The target is a beta/gamma crystallin 'Greek key' domain-containing protein from Streptomyces.

Target sequence: MSKNRITHLMATALAAATIGLFPSAAHAETAPTAGSAVAAGTTTAAADGYLYAWEHSWKGGRQATWSGDSDNWADRNMRNQATSVHNNGFAGAYEDVRLFWHTDQSGAWYCLGNGSYLMDMRYDRFPYNGNGGGEPMNDNISSHDWVNAC

Starting binder sequence: QEYEVTVEVKEGMSLKDLMFQFFDKVFKLSQGDSEEYNKVLKENGLTPEKIKEELEKLLKQKKKGKTKFTFSR

Folding the sequences together gives this model.
């Protein structure tokens, strides 16, 4: 459902070439500059273009990273296993992340804005916007996508 | 070798923000290397619970400003 909004926006906004930075939905490609950076290469040490997920709270345990979307967090052996996350993506197009309850961007989802983090998701819940809504997010995330705004 | 992490307490900061500041700085000193980060935490006993207790003391004392933590790698 929410994917349709993005598709419509893409058809309109992304077709406007003057927006310019046509990075794909994949975040590594969304950086107008994966290196372009805002303000001419805000290649600051703070942002590296990745979504991070960790097995334990506060960045502990095993780590998984993605630069683009993932239809199934099993691709990093992290499906339903993450306790902390950090959106360390570059600011700009597609800077926000939707974290989904189920695979293929389905079910309830939480908006993890650019630079935002959840360091112990035992205390965070999916909104009531789909199957799995209201459930704790700890060990309960299966997929994600990058979006322009959530 | 010694790591030095400085945590800055500002008006209105929550305990969670302070804890993020601490662990993110350890992570950055480990250059984002998950194995090194986990090793440093384990060898120095830097559990979330211990750090929470230490940072709560700073908040209860209403101590604003910078506080340094030193530990080995």
């Amino acid at each position: 459902m929410s994917k349709n909004r993005i598709t419509h926006l893409m058809a309109t906004a992304l077709a406007a070439a003057t927006i310019g930075l046509f990075p794909s939905a994949a975040h590594a490609e969304t950086a107008p500059t994966a290196g372009s950076a805002v303000a001419a290469g805000t290649t600051t040490a703070a942002a590296d273009g990745y979504l991070y997920a960790w097995e334990h709270s506060w960045k502990g345990g095993r780590q998984a990273t993605w630069s683009g979307d993932s239809d199934n967090w099993a691709d990093r052996n992290m499906r339903n296993q993450a306790t902390s996350v950090h959106n360390n993506g570059f600011a700009g197009a597609y800077e926000d992340v939707r974290l989904f309850w189920h695979t293929d961007q389905s079910g309830a989802w939480y908006c993890l804005g650019n630079g935002s983090y959840l360091m112990d998701m035992r205390y965070d819940r999916f909104p009531y916007n789909g199957n799995g809504g209201g459930e704790p997010m700890n060990d309960n995330i299966s997929s994600h996508d990058w979006v322009n705004a959530c | 070798q010694e790591y030095e992490v400085t945590v800055e307490v500002k008006e209105g900061m929550s305990l969670k923000d302070l804890m993020f500041q601490f662990f993110d700085k350890v992570f950055k000193l480990s250059q984002g290397d998950s194995e090194e980060y986990n090793k440093v935490l384990k060898e120095n006993g830097l559990t979330p619970e211990k750090i929470k207790e230490e940072l709560e003391k700073l908040l209860k004392q209403k101590k604003k400003g910078k506080t340094k933590f030193t530990f080995s790698r």

Every verdict on binding here comes from a prediction of the interface, and the structures too are computed rather than measured.

The first mutant is Gln61Lys, in helix 3 of the binder, where the glutamine has no lasting contact with the target. It scores far below the starting design, which remains the template, the design on which changes are made. The mutant cannot be placed on the target with confidence. The change adds a positive charge, but the contacts do not explain so large an effect.

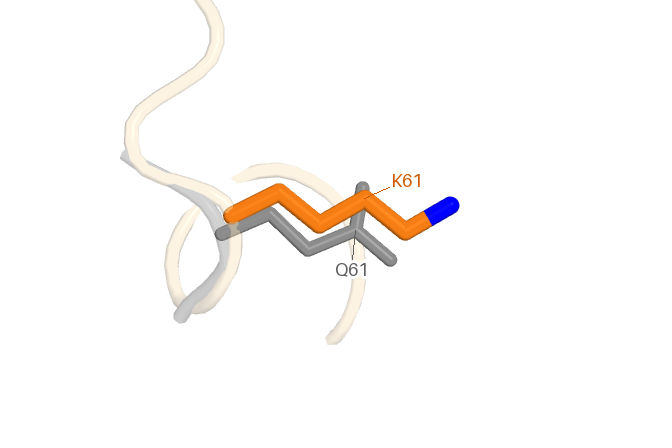
Gln61Lys laid onto the template's pose, with the old side chain gray and the new one orange; target residues, blue in close-ups, are too distant to appear here. In every panel, a dashed line is a polar contact in that particular model; only those that persist from model to model count as bonds in the text.

Asn38Gln lengthens a helix 2 side chain that hydrogen bonds to the backbone of target Gly61. Predicted binding is much weaker, and the template keeps its asparagine. No reliable complex emerges. Glutamine offers the same amide one methylene farther out, so the likely problem is reach: a backbone partner has little freedom to move and meet it.

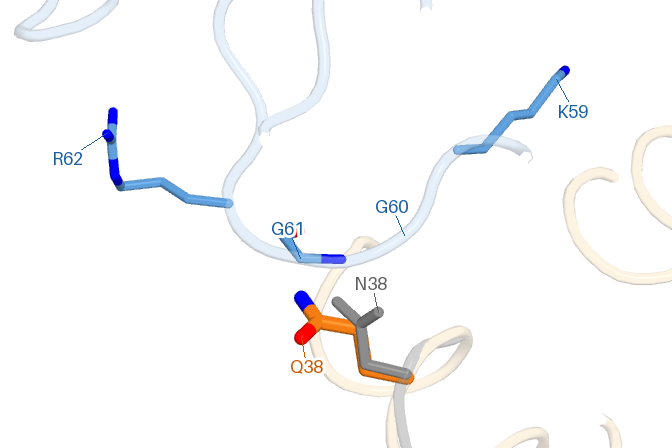
Asn38Gln overlaid on the template's pose, beside target Lys59, Gly60, Gly61 and Arg62.

Asn38Lys replaces the same amide, the partner of target Gly61, with a long, positively charged side chain. The calculation strongly disfavors it and leaves the binder's position uncertain. Lysine probably cannot reproduce the short hydrogen bond geometry, and its charge may be unwelcome near target Lys59 and Arg62.

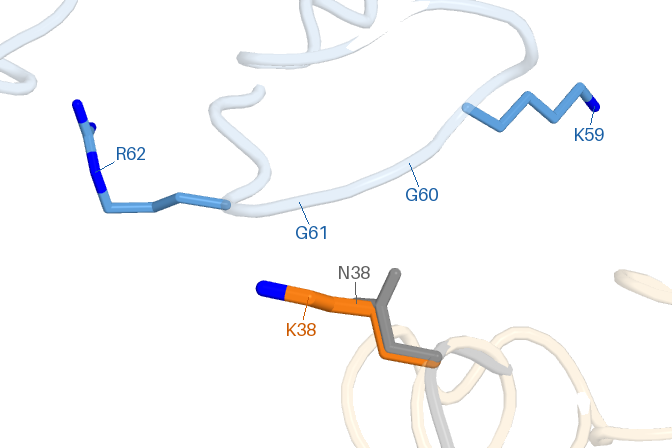
Asn38Lys on the template's pose, with the target stretch from Lys59 to Arg62.

Tyr37Phe removes the hydroxyl from a helix 2 tyrosine that hydrogen bonds to the backbone of target Trp58 and rests against target Lys59. Predicted affinity decreases sharply, and the change is dropped. There is no dependable model of the new contacts. Since the ring is retained, the result suggests that the hydroxyl's bond to the target loop is an important anchor.

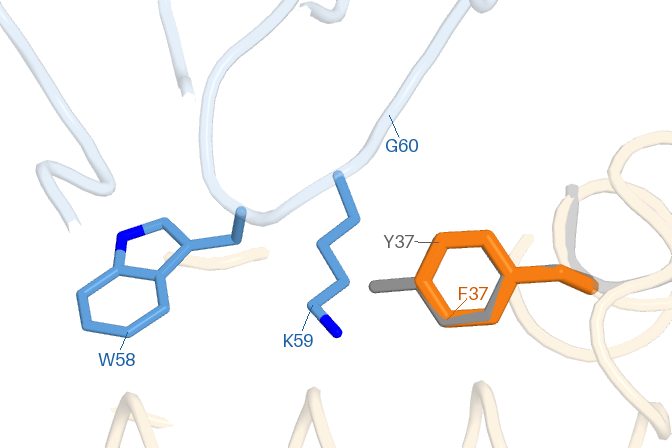
Tyr37Phe superimposed on the template, next to target Trp58, Lys59 and Gly60.

In helix 3, Pro48Tyr puts a large aromatic residue where proline lies against target Trp58. This mutant scores well below the template, with no well-defined binding mode. Tyrosine may be too bulky for the space beside the indole, or the binder may need proline's rigid backbone to position this helix.

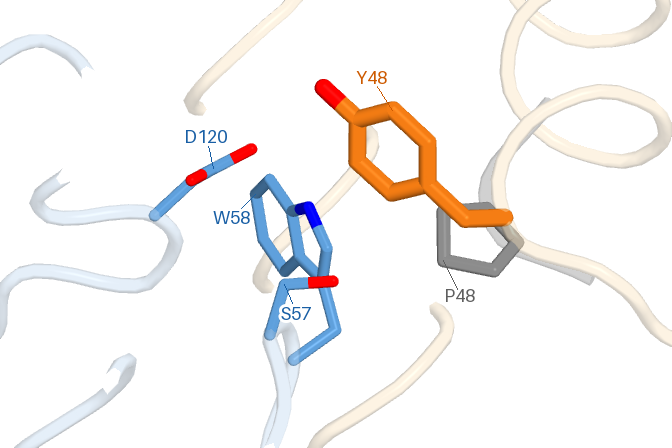
Pro48Tyr in the template's pose, near target Ser57, Trp58 and Asp120.

Lys52Glu reverses the charge of a helix 3 residue that makes no consistent contact with the target. Predicted affinity increases, and the mutant becomes the template. Binder Glu52 has no regular partner either, but the binder shifts and its Lys28 now lies against target Ala45. The benefit is probably indirect, perhaps through the binder's overall charge or interactions among its own helices.

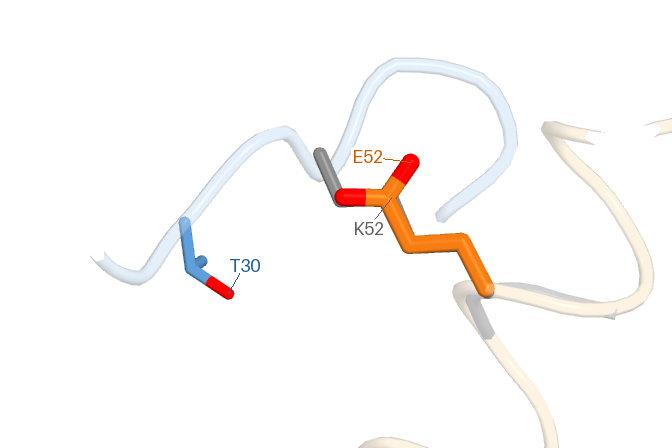
Lys52Glu with target Thr30, the previous binder laid onto the new pose.

On this template, Asn38Tyr replaces an asparagine that both touches target Gly61 and hydrogen bonds to its backbone. The mutant is heavily disfavored by the calculation. Its placement is too uncertain to assign contacts, but a phenol ring is unlikely to fit where a small amide approaches the target's main chain so closely.

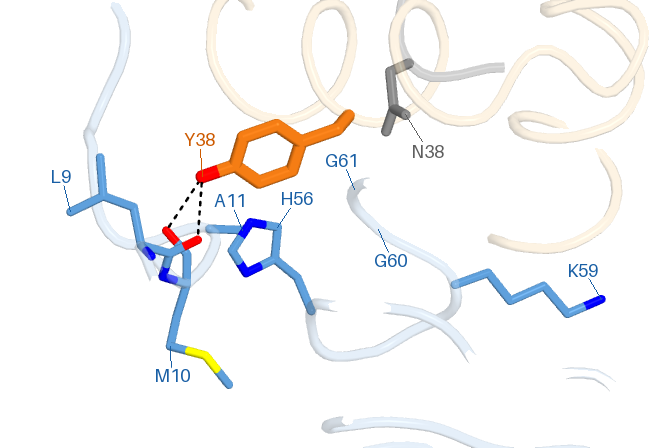
Asn38Tyr with target residues including His56, Lys59, Gly60 and Gly61.

Tyr37Asp puts a short acid in place of the tyrosine that leans on target Lys59 and bonds to the backbone of target Trp58. Predicted binding is far weaker, and no convincing arrangement of the two chains is found. Aspartate could in principle pair with the lysine, but it probably cannot reach the backbone. Like phenylalanine, it lacks the hydroxyl that tyrosine holds out at the end of a ring.

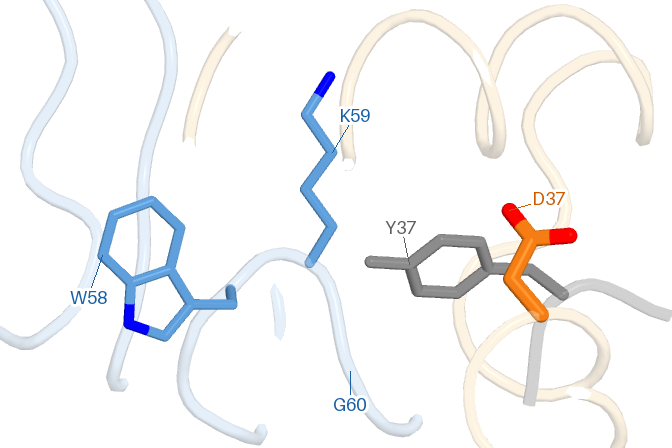
Tyr37Asp laid onto the template, alongside target Trp58, Lys59 and Gly60.

Glu43Ser alters a helix 2 residue whose backbone hydrogen bonds to the backbone of target Asn4. The mutant scores far below the template, so glutamate stays. The serine has no persistent target contact, and the binder moves: its Lys28 leaves target Ala45, and its Leu46 and Phe69 leave target Ile6. Because the original bond uses no side chain atoms, the effect is presumably indirect, possibly through serine's lower preference for helices.

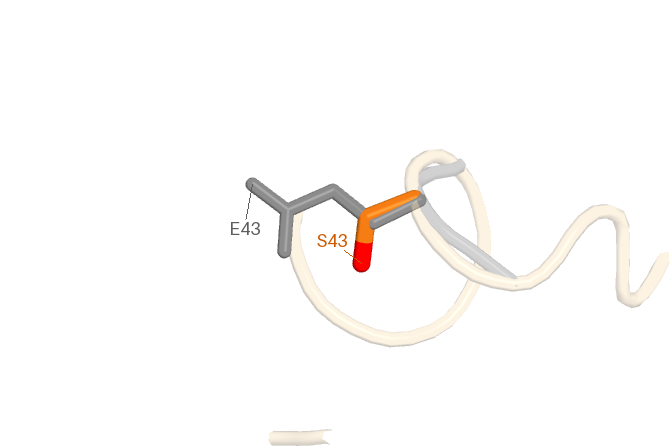
Glu43Ser with the template laid onto the mutant's pose and no target residue near enough to draw.

Ser34Tyr enlarges a helix 2 residue that only grazes target Gly61 and Gln63. Predicted affinity decreases steeply. The calculation settles on no trustworthy complex, which suggests that the light contact does not mean there is room for a ring. A small residue may be what lets this helix sit close to the target.

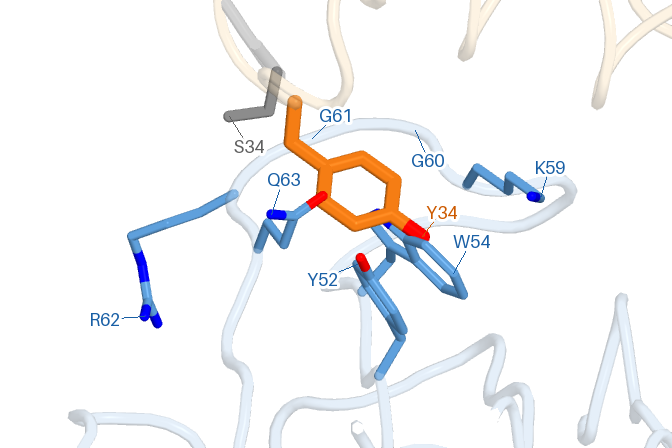
Ser34Tyr on the template's pose, among target Tyr52, Trp54 and Lys59 through Gln63.

Phe27Ile changes a helix 1 residue that sits against target Tyr52, Trp54, Lys59 and Gln63. The calculation disfavors it by a wide margin and cannot locate the binder reliably. Isoleucine is still hydrophobic, but it is shorter and branches near the backbone. It probably cannot span this partly aromatic patch as a flat ring does.

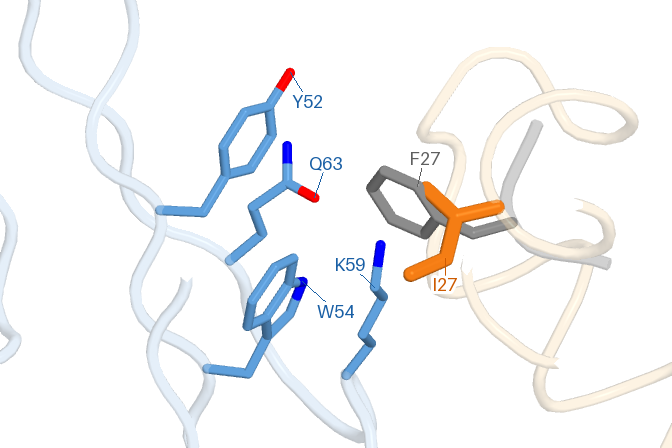
Phe27Ile overlaid on the template, facing target Tyr52, Trp54, Lys59 and Gln63.

One turn earlier in helix 1, Phe23Leu exchanges a ring that presses on target Trp58 for a smaller aliphatic side chain. Predicted binding is much weaker, and the bound orientation is unresolved. The likely loss is the broad contact between phenyl ring and indole, which leucine would replace only in part.

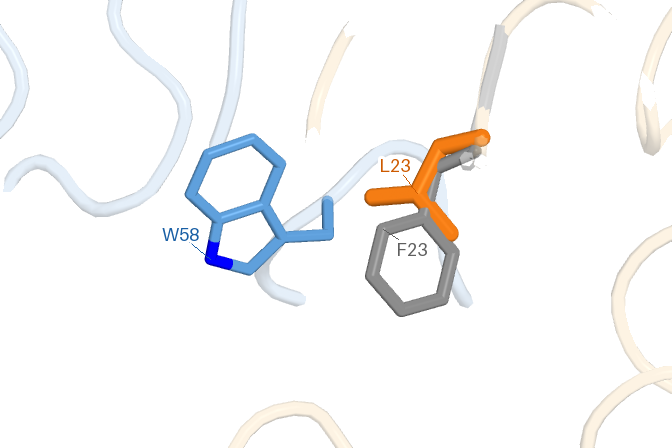
Phe23Leu in the template's pose, beside target Trp58.

Asn38Leu gives the binder's hydrogen bonding partner for target Gly61 a nonpolar side chain of similar size. It scores far below the template and yields no credible docked structure. Leucine cannot make the side chain hydrogen bond. Taken with glutamine, lysine and tyrosine, it suggests that this position needs both a polar group and a short reach.

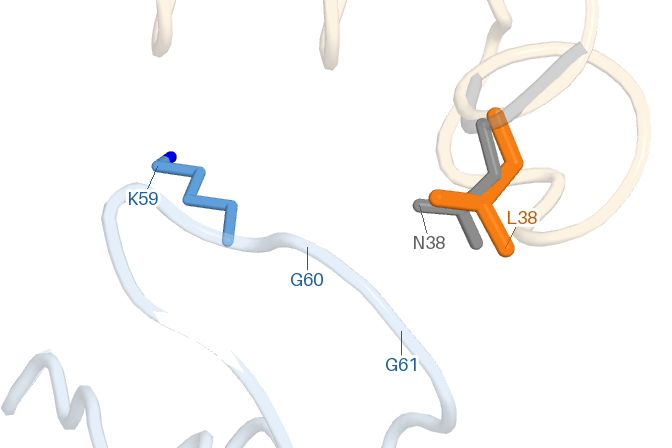
Asn38Leu superimposed on the template, with target Lys59, Gly60 and Gly61.

Phe69Thr lies in strand 2 of the binder, where the phenylalanine contacts target Ile6 and His8. A large decrease in predicted affinity follows, and the mutant's contacts cannot be read with confidence. Threonine offers much less hydrophobic surface. That could matter at the interface or within the binder's own fold, and this mutant does not separate the two.

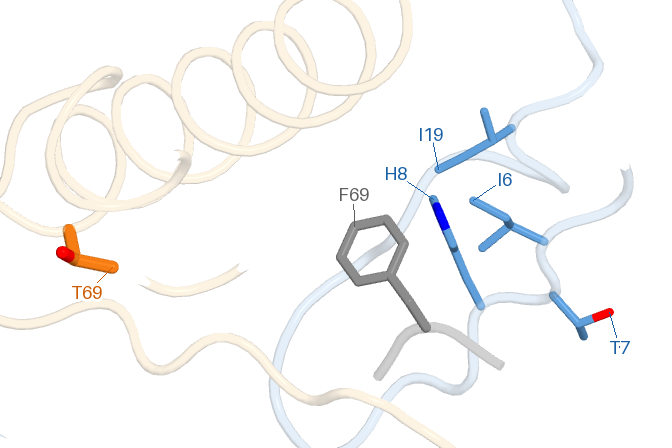
Phe69Thr laid onto the template's pose, near target Ile6, Thr7, His8 and Ile19.

Met19Tyr swaps a flexible helix 1 side chain, nestled against target Trp58, for a rigid ring. The change is strongly disfavored by the calculation, which gives no clear placement for the binder. Methionine can bend to follow the indole, whereas tyrosine may crowd it or the neighboring binder Phe23.

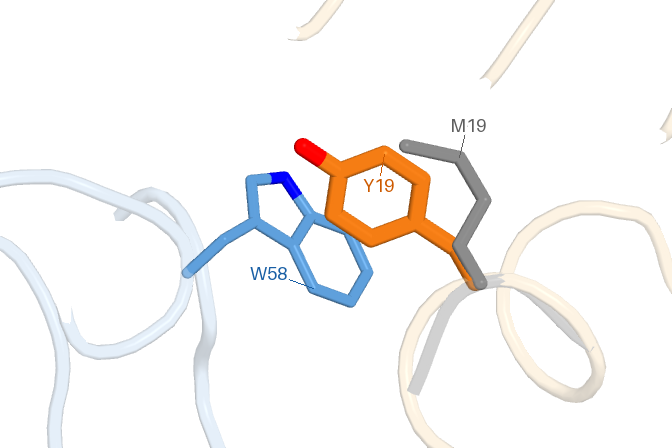
Met19Tyr overlaid on the template, next to target Trp58.

Phe23Met replaces the phenyl ring on target Trp58 with a flexible thioether. Predicted binding is far weaker than the template's, and the modelled complex is unreliable. With leucine and methionine both falling short, hydrophobicity alone seems insufficient here, and the ring's flat shape and size probably matter.

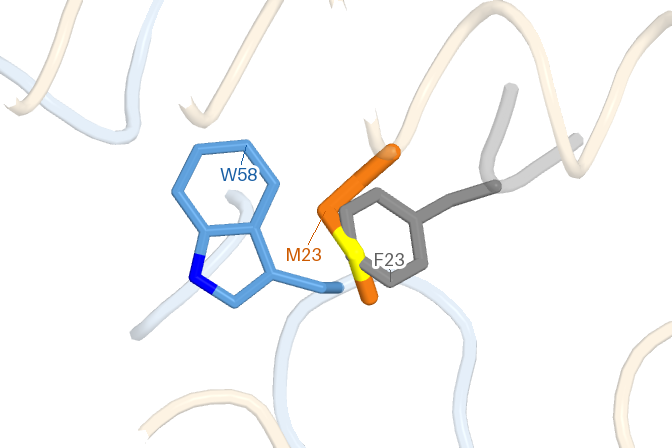
Phe23Met shown with target Trp58.

Phe20Glu introduces an acid at a helix 1 position that contacts target Trp58, Lys59, His86, Tyr117 and Met119. The mutant scores a long way below the template, with no secure position on the target. Any attraction to target Lys59 is probably outweighed by losing the ring's packing and stripping water from a carboxylate among largely nonpolar surfaces.

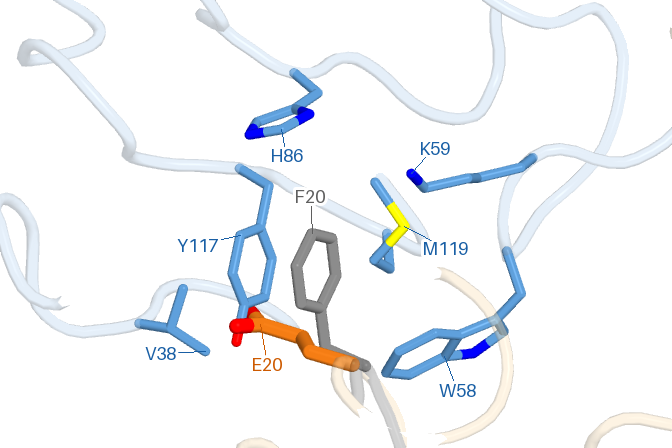
Phe20Glu on the template's pose, with target Val38, Trp58, Lys59, His86, Tyr117 and Met119.

Asp17Glu adds a methylene to a helix 1 acid that hydrogen bonds to target Tyr117. The calculation favors it, and it joins Lys52Glu in the template. The glutamate only brushes that tyrosine. The binder also shifts, so that its Lys28 loses target Ala45 and its Leu46 and Phe69 lose target Ile6. These contacts do not account for the gain. The same packing disappears with Glu43Ser, so its loss alone is unlikely to explain that mutant's decline.

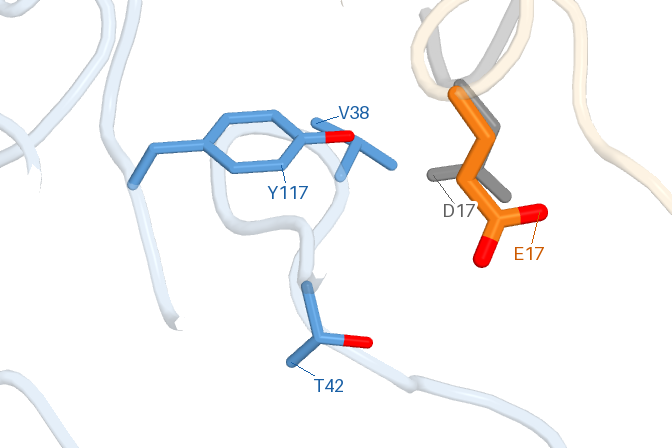
Asp17Glu with target Val38, Thr42 and Tyr117.

Lys62Ile places a hydrophobic residue in a binder loop, where the lysine has no sustained contact with the target. Predicted affinity decreases, and the template is kept. The binder's pose changes, but the isoleucine finds no regular partner. The contacts offer no explanation, though a loop facing solvent may simply suit lysine better.

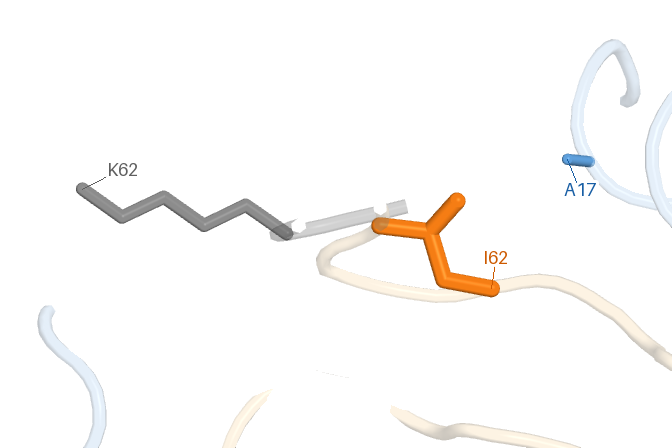
Lys62Ile with target Ala17, the template laid onto the mutant's pose.

The best design overall is Asp17Glu + Lys52Glu. It scores far above the starting design, and its interface is predicted with confidence.

Final binder sequence: QEYEVTVEVKEGMSLKELMFQFFDKVFKLSQGDSEEYNKVLKENGLTPEKIEEELEKLLKQKKKGKTKFTFSR

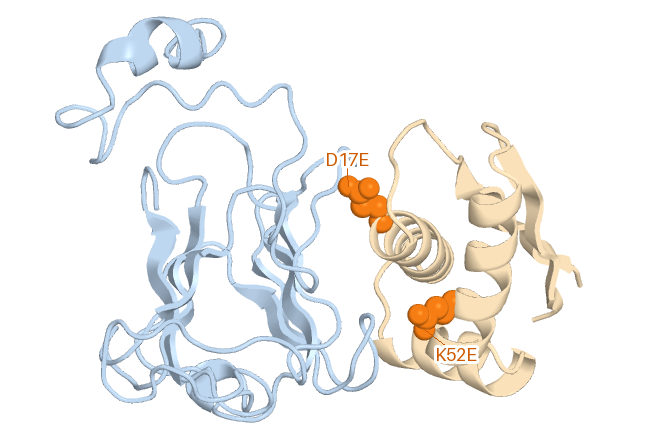
The whole final complex, with the target pale blue, the binder pale orange and the changed side chains, binder Glu17 and Glu52, as orange spheres.

The predictions favor a binder that closely fits the target loop from Trp58 to Gly61. Target Trp58 is met by binder Met19, Phe23 and Pro48, which supply a flexible hydrophobic chain, an aromatic ring and a compact, rigid residue. Binder Phe20 and Phe27 extend the interface with broad aromatic surfaces, the first against target Thr43, His86, Tyr117 and Met119, the second against target Tyr52, Trp54 and Gln63. Both also contact target Lys59, which forms a salt bridge with binder Asp24. That acid is untested, as is binder Lys16, which rests on target Val38.

The favored polar anchors match the loop's backbone in both reach and chemistry: a tyrosine at binder position 37 for target Trp58, and an asparagine at position 38 for target Gly61. Nearby, a small serine is preferred to tyrosine at binder position 34.

The calculation argues against replacing the interface phenylalanines with aliphatic or charged residues, adding bulky rings at binder positions 19, 34, 38 or 48, and altering either backbone anchor, even conservatively. Positions outside this core are not automatically free, since the changes at binder residues 43, 61, 62 and 69 all weaken predicted binding. What the predictions favor is an intact core, with glutamate at the peripheral binder positions 17 and 52.